Client: The target is a rhodanese-like domain-containing protein from Eubacteriales: MTGYRQTLYATISFQELEQWMDQEVPMKIIDLRDASSYAASHFTGAINLPYEEMDDWLTDLPWGETLVFYCSRGSTSMMVCNRLSTAGYMVVNVAGGYTFYKGRYTERMND

The starting minibinder is: DDDEKIILYMDGNTVIINVVVPDDKEKLEALNLLANIMFEKGPKEVELTKKQLKKLADVFKNEKDEKKKIEKLKEILKEILPDVDIEEEDLEGF

Co-folded model of the target and the binder:
Amino acid sequence: MTGYRQTLYATISFQELEQWMDQEVPMKIIDLRDASSYAASHFTGAINLPYEEMDDWLTDLPWGETLVFYCSRGSTSMMVCNRLSTAGYMVVNVAGGYTFYKGRYTERMND
Amino acid sequence: DDDEKIILYMDGNTVIINVVVPDDKEKLEALNLLANIMFEKGPKEVELTKKQLKKLADVFKNEKDEKKKIEKLKEILKEILPDVDIEEEDLEGF
């Protein structure tokens, strides 16, 4: 009998991500939204790796670092986390998506 | 099968899902909604069947009117989370 297993990644809130920022947890935060959305507003320190370009950036991801993914509403980041955790990356999904984030860790491109 | 159970549970400040759900955009959106409700409204465990997950996913796929979408989501969430008071603002934007 093959065993079924839980997901290989955790899902956190943006509030928990804020705590990780406050505690200077080593991580790389990745915004999966399109470039215009990222430019207008994104989580502080996030880099933009648009989901539609995943085949282009996938092989450039660092091993051995915690990779934190968010998108607009959360489904795309779960798809990415499903794929990357199966490949052995240490990944975290952020629930709710950036659309609903009204917290203190916001920046925009050229700020 | 439609009666199989999916469990989301809180482990510390993180949510874990007991099974890997296929890459179905609307199903993953539904799971993301449930996780967000856990963070905002407090339940530490959510259990649903694959049939109930499909019901949620079908609302995201088929319902274009935001007000009707919220109403249908609330009905299904009352089945899944009868003890949680789900408000309209909890569902806006999904």

Consultant: All structures here are computed, and every effect on binding is a prediction drawn from them, not a measurement.

Client: Would you expect I17L+F39T to loosen the binder's hold on the target?

Consultant: Yes, the predicted hold loosens greatly, so the start remains the working design. There, binder strand residue I17 makes backbone hydrogen bonds with target T7, while F39, in the first helix, rests against target T11, I12, S13 and A95. The mutant cannot be placed reliably. Small, polar threonine may cover that patch poorly, but either substitution could be responsible.

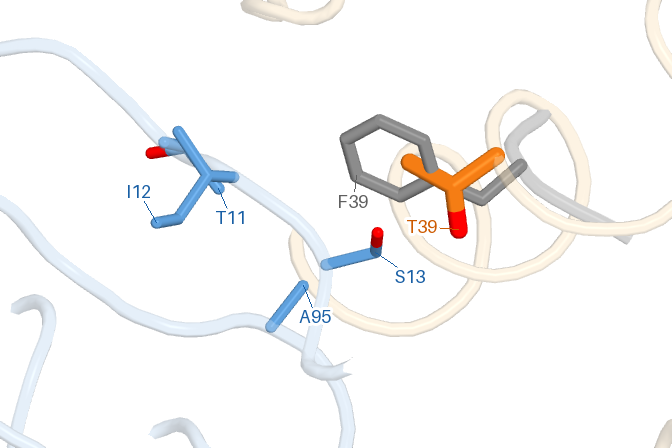
F39T is shown with target T11, I12, S13 and A95, with the old side chain gray, the new one orange and target residues blue. Each close-up shows one of several predicted models, with close polar atoms joined by dashes; a bond that most other predictions lack is treated as absent in the text.

Client: How does N36H+E92S affect affinity?

Consultant: Predicted affinity shows no discernible change, and neither substitution is kept. Binder helix residue N36 skims target A95 and G96, whereas histidine lies against target G96 and F100, to no evident benefit. Binder loop position 92 only brushes target F100 either way.

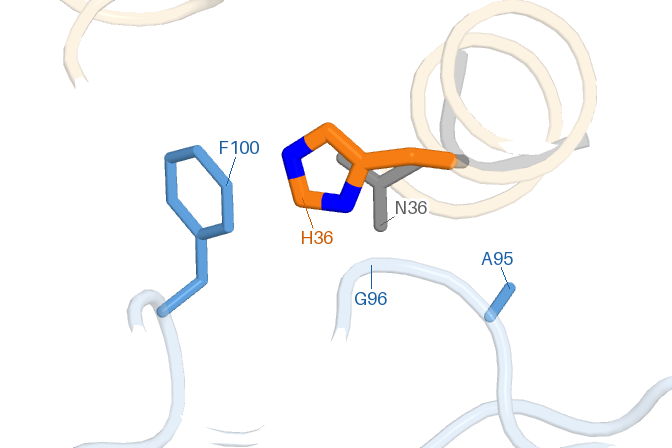
N36H is shown with target A95, G96 and F100.

Client: Does V15I+G93I enhance binding?

Consultant: No, modelled binding is about the same, so the working design stands. Binder strand position 15 keeps its hydrogen bond to target T11, as does loop position 93 to target R73. Both bonds involve backbone, which may explain the tolerance. I93 adds packing against target F100 without an evident payoff.

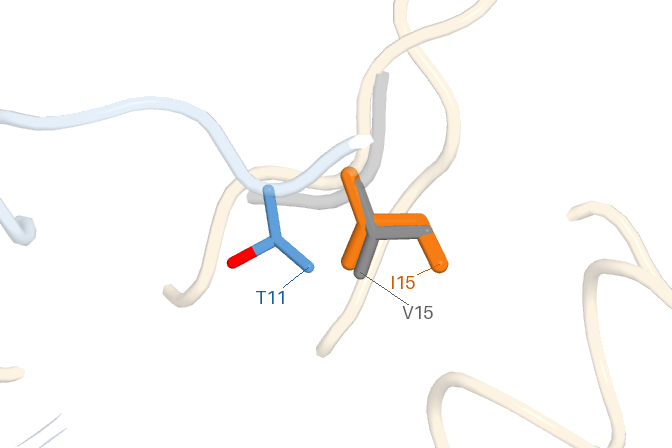
V15I is shown with target T11.

Client: Quick sanity check on V20H+L28F+E29M: gain, loss, or wash?

Consultant: A predicted gain, and this becomes the working design. In the binder's first helix, F28 keeps leucine's contacts with target S75, M78 and M79 and also reaches N82. M29 settles against target S75, which glutamate only grazes. Loop position 20 trades packing on target T7 for light contact with N82 and T86, and binder I17 now meets target M78. Fuller coverage of this methionine-rich target helix plausibly helps, though no single substitution can take the credit.

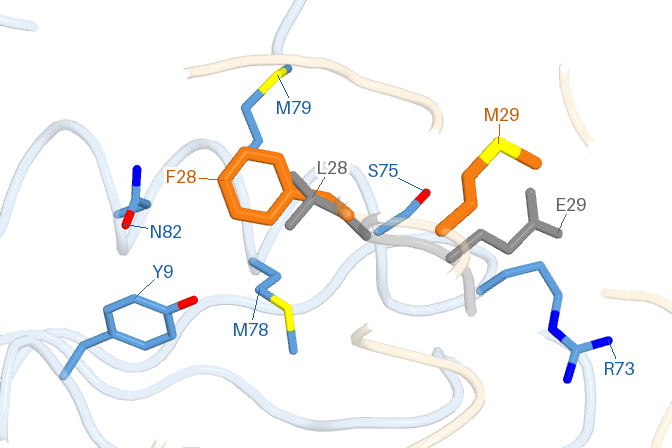
L28F and E29M are shown with target R73, S75, M78, M79 and N82.

Client: Would Y9K+D23T outcompete the working design?

Consultant: No, it is predicted to lose, and is set aside. Binder strand residue Y9 hydrogen-bonds to target Q6, and loop residue D23 lies at the edge of target M79, N82 and R83. Neither replacement holds a lasting contact, and binder V21 loses its backbone hydrogen bond to target N82. Removing aspartate may also sacrifice a weak attraction to that arginine.

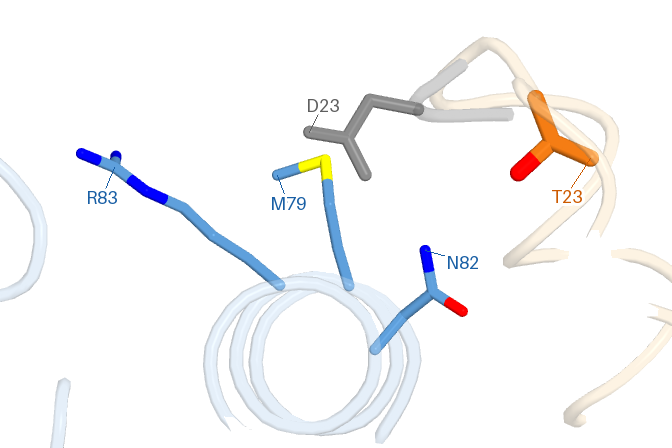
D23T is shown with target M79, N82 and R83.

Client: Is I17Q+H20V predicted to strengthen or weaken binding?

Consultant: It is predicted to weaken it, so neither is kept. Binder Q17 hydrogen-bonds to target T7 and Y9, and V20 leaves target N82 and T86 to pair with the backbone of R5. However, isoleucine's packing on target M78 disappears, along with binder V21's bond to target N82. New bonds to the target's N-terminal loop apparently do not repay lost contact with its helix.

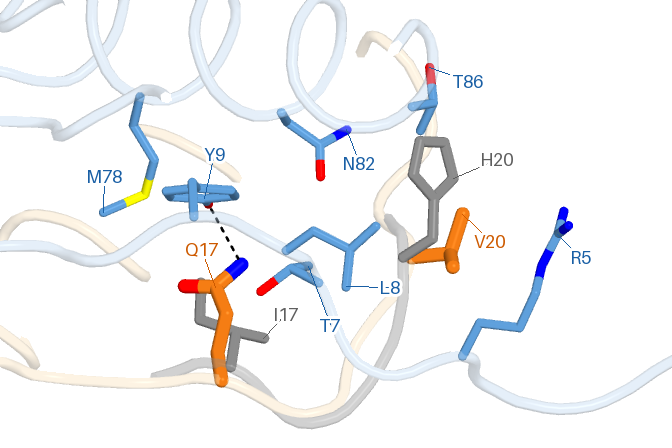
I17Q and H20V are shown with target R5, T7, Y9, M78, N82 and T86.

Client: Would you expect H20W+D23Y+A35K to loosen the hold?

Consultant: Yes, the predicted hold is far looser, and the working design stays. All three original binder residues touch the target only lightly, with helix residue A35 beside target T11. Three larger side chains might crowd the interface, but there is no trustworthy model of this complex to show a cause.

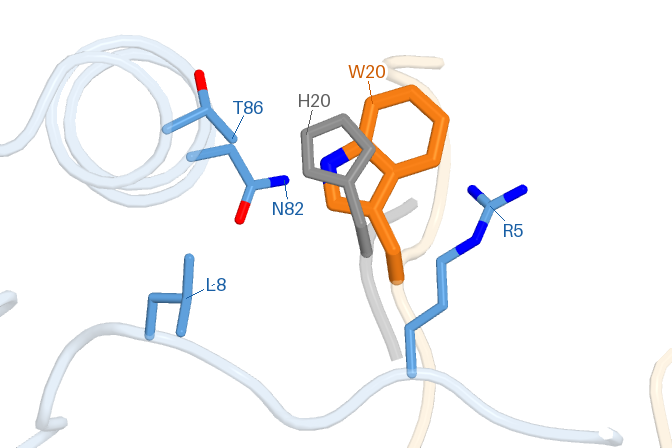
H20W is shown with target R5, L8, N82 and T86.

Client: Evaluate the effect of H20K+F28Y on affinity.

Consultant: There is no discernible effect on computed affinity, and neither is adopted. Binder Y28 preserves the ring's packing and adds a hydrogen bond to target N82, while K20 retains only a glancing contact with target T86. Either aromatic ring seems acceptable, although the two substitutions could offset each other.

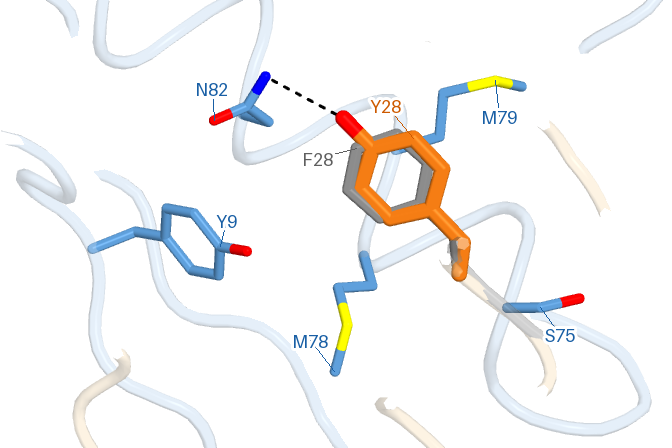
F28Y is shown with target S75, M78, M79 and N82.

Client: Does Y9N+L31Y enhance binding?

Consultant: No, it reduces predicted binding and is dropped. The shorter binder N9 loses the hydrogen bond to target Q6. Helix residue Y31 contacts target M78 as leucine does, but binder I17 loses its own contact there, perhaps displaced by the ring. A new backbone bond from binder V19 to target R5 apparently cannot compensate.

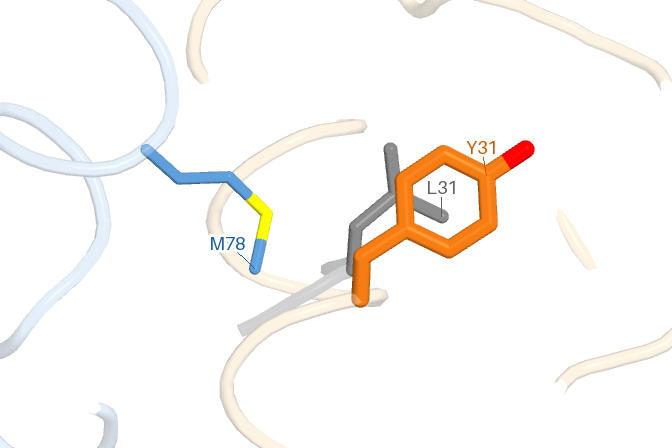
L31Y is shown with target M78.

Client: Gain, loss, or wash for Y9E+N13D+H20V?

Consultant: A predicted loss, leaving the working design as it is. Binder loop residue N13 hydrogen-bonds to target E16, whereas aspartate loses that bond and puts two negative charges together, a likely penalty. Binder E9 also loses the bond to target Q6, and V20 makes only faint contacts, so the blame may be shared.

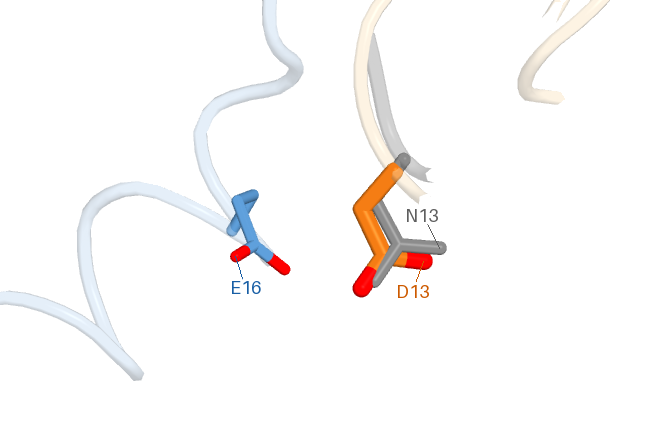
N13D is shown with target E16.

Client: Would T14R+V19R outcompete the working design?

Consultant: Yes, the predictions suggest it would, and both substitutions are carried forward. Binder strand residue R14 lies against target A10 and I12, just as threonine does. Loop position 19 shifts from grazing target L8 to grazing R5, Q6 and T7. These contacts do not explain the gain.

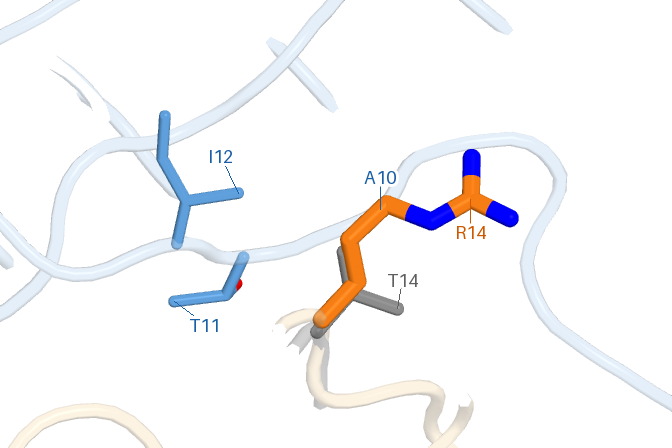
T14R is shown with target A10, T11 and I12.

Client: Is A35V+E92L predicted to strengthen or weaken binding?

Consultant: It is predicted to strengthen it, and both join the working design. Binder A35 scarcely reaches target T11, while valine nestles against both T11 and M78, plausibly filling a small gap. Binder L31 loses contact with target M78, and binder F39 with target S13. L92 gives up a faint touch on target F100, yet its contribution cannot be excluded.

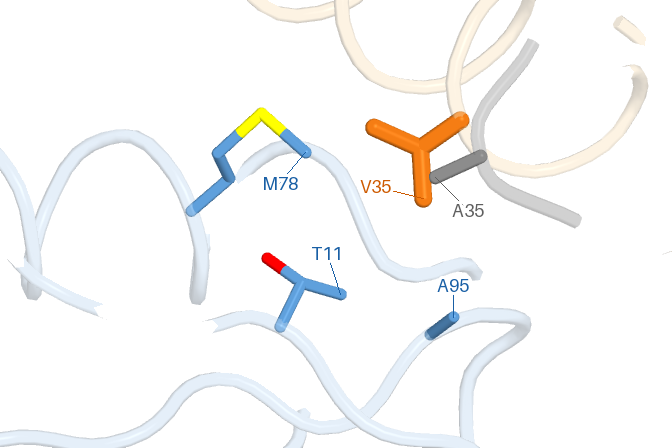
A35V is shown with target T11, M78 and A95.

Client: Would you expect F28I+V84L+G93I to loosen the hold?

Consultant: Yes, the modelled hold loosens, so none is kept. Binder I28 touches target S75, M78 and M79 but misses N82, and binder H20 loses packing on target N82 and T86. This comes despite new hydrogen bonds from binder N32 and N36 to target S75 and G96. Binder position 84 has no lasting target contact, and I93 meets target F100 as in the earlier neutral mutant, so the missing ring is the likeliest cause.

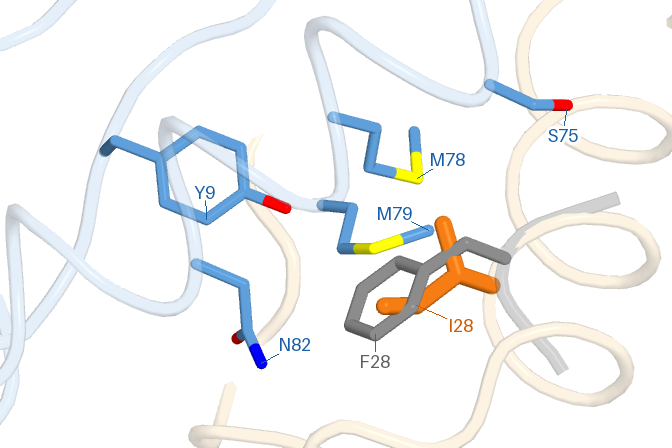
F28I is shown with target S75, M78, M79 and N82.

Client: What does N18D+H20V+F28I do to affinity?

Consultant: Predicted affinity decreases sharply, and the working design stands. By now, binder H20 hydrogen-bonds to target S85 and the T7 backbone while resting against N82, S85 and T86. Valine's side chain cannot make those bonds and merely brushes T86. Binder I28 again misses target N82, and binder V35 loses target M78. Loop position 18 has only slight contacts either way. Weakening two anchors on one target helix may explain the large drop.

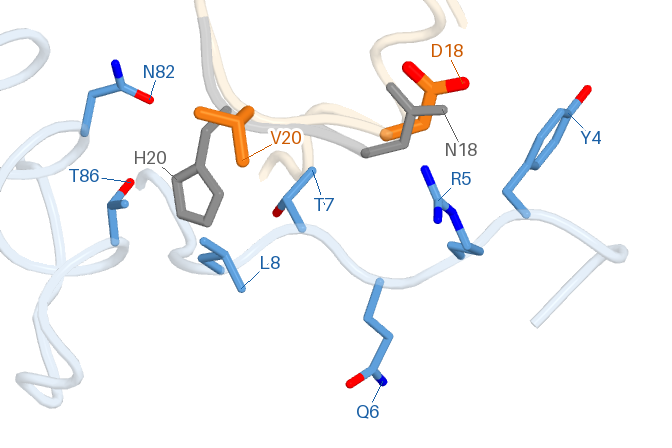
H20V and N18D are shown with target Y4, R5, T7, L8, N82 and T86.

Client: Does I17L+D23T enhance binding?

Consultant: No, predicted binding is greatly reduced, and both are discarded. Binder I17 lightly touches target L8, Y9 and M78, whereas L17 pairs with the backbone of target T7, and neighboring N18 with target Q6. Meanwhile binder H20 loses both hydrogen bonds, V21 loses its bond to target N82, and T23 makes no lasting contact. Again, the binder seems to gain the target's loop at the expense of its helix.

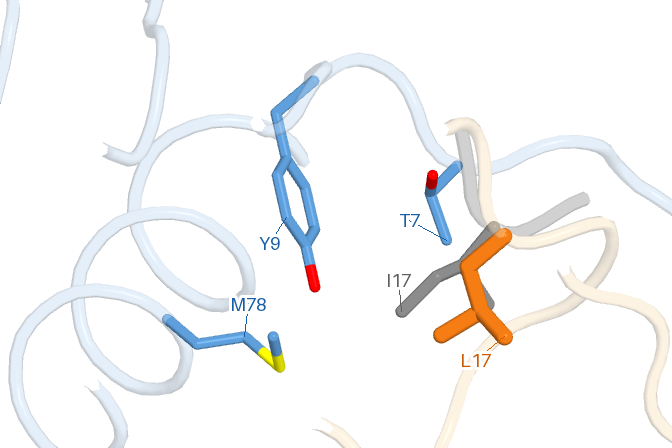
I17L is shown with target T7, Y9 and M78.

Client: Quick check on F39L+F94L: gain, loss, or wash?

Consultant: A predicted wash, so neither is adopted. Binder F39 sits against target T11, I12 and A95, while leucine only skims I12, S13 and A95. At the binder's end, L94 picks up a faint contact with target R73. The ring at 39 appears dispensable here, at least with a sizeable hydrophobic replacement.

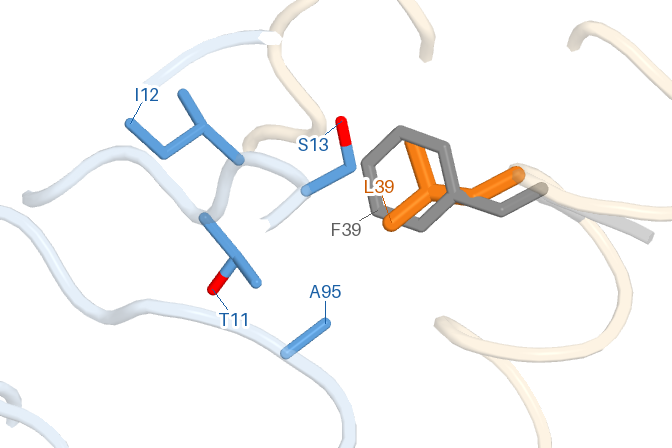
F39L is shown with target T11, I12, S13 and A95.

Client: Which design comes out best overall?

Consultant: The one carrying T14R+V19R+V20H+L28F+E29M+A35V+E92L, predicted to bind far better than the start: DDDEKIILYMDGNRVIINRHVPDDKEKFMALNLLVNIMFEKGPKEVELTKKQLKKLADVFKNEKDEKKKIEKLKEILKEILPDVDIEEEDLLGF

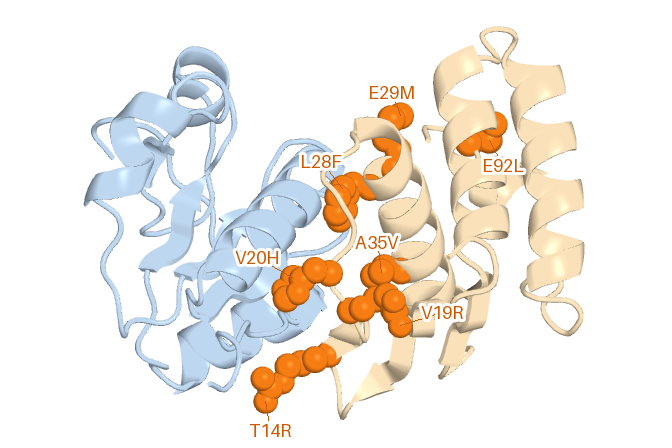
The final complex is shown with the target pale blue, the binder pale orange and side chains that differ from the start as orange spheres.

Client: What does this target want from a binder?

Consultant: The predictions favor a firm grip on the target helix around M78 and N82: an aromatic ring at binder position 28, a compact hydrophobic residue such as valine at 35, and histidine at 20 bridging target T7 and S85. They also favor keeping a neutral hydrogen-bond donor at binder 13 beside target E16, packing from binder 14 and 16 around target A10, and a sizeable hydrophobic residue at 39. Hydrogen bonds involving backbone link binder V15 to target T11, binder V21 to target N82, and binder N32 and G93 to target R73.

On the binder, the predictions argue against a negative charge at 13, valine at 20, isoleucine at 28, enlarging 20, 23 and 35 together, and replacing Y9, I17 or D23. Because every mutant combines substitutions, each of these preferences remains an inference.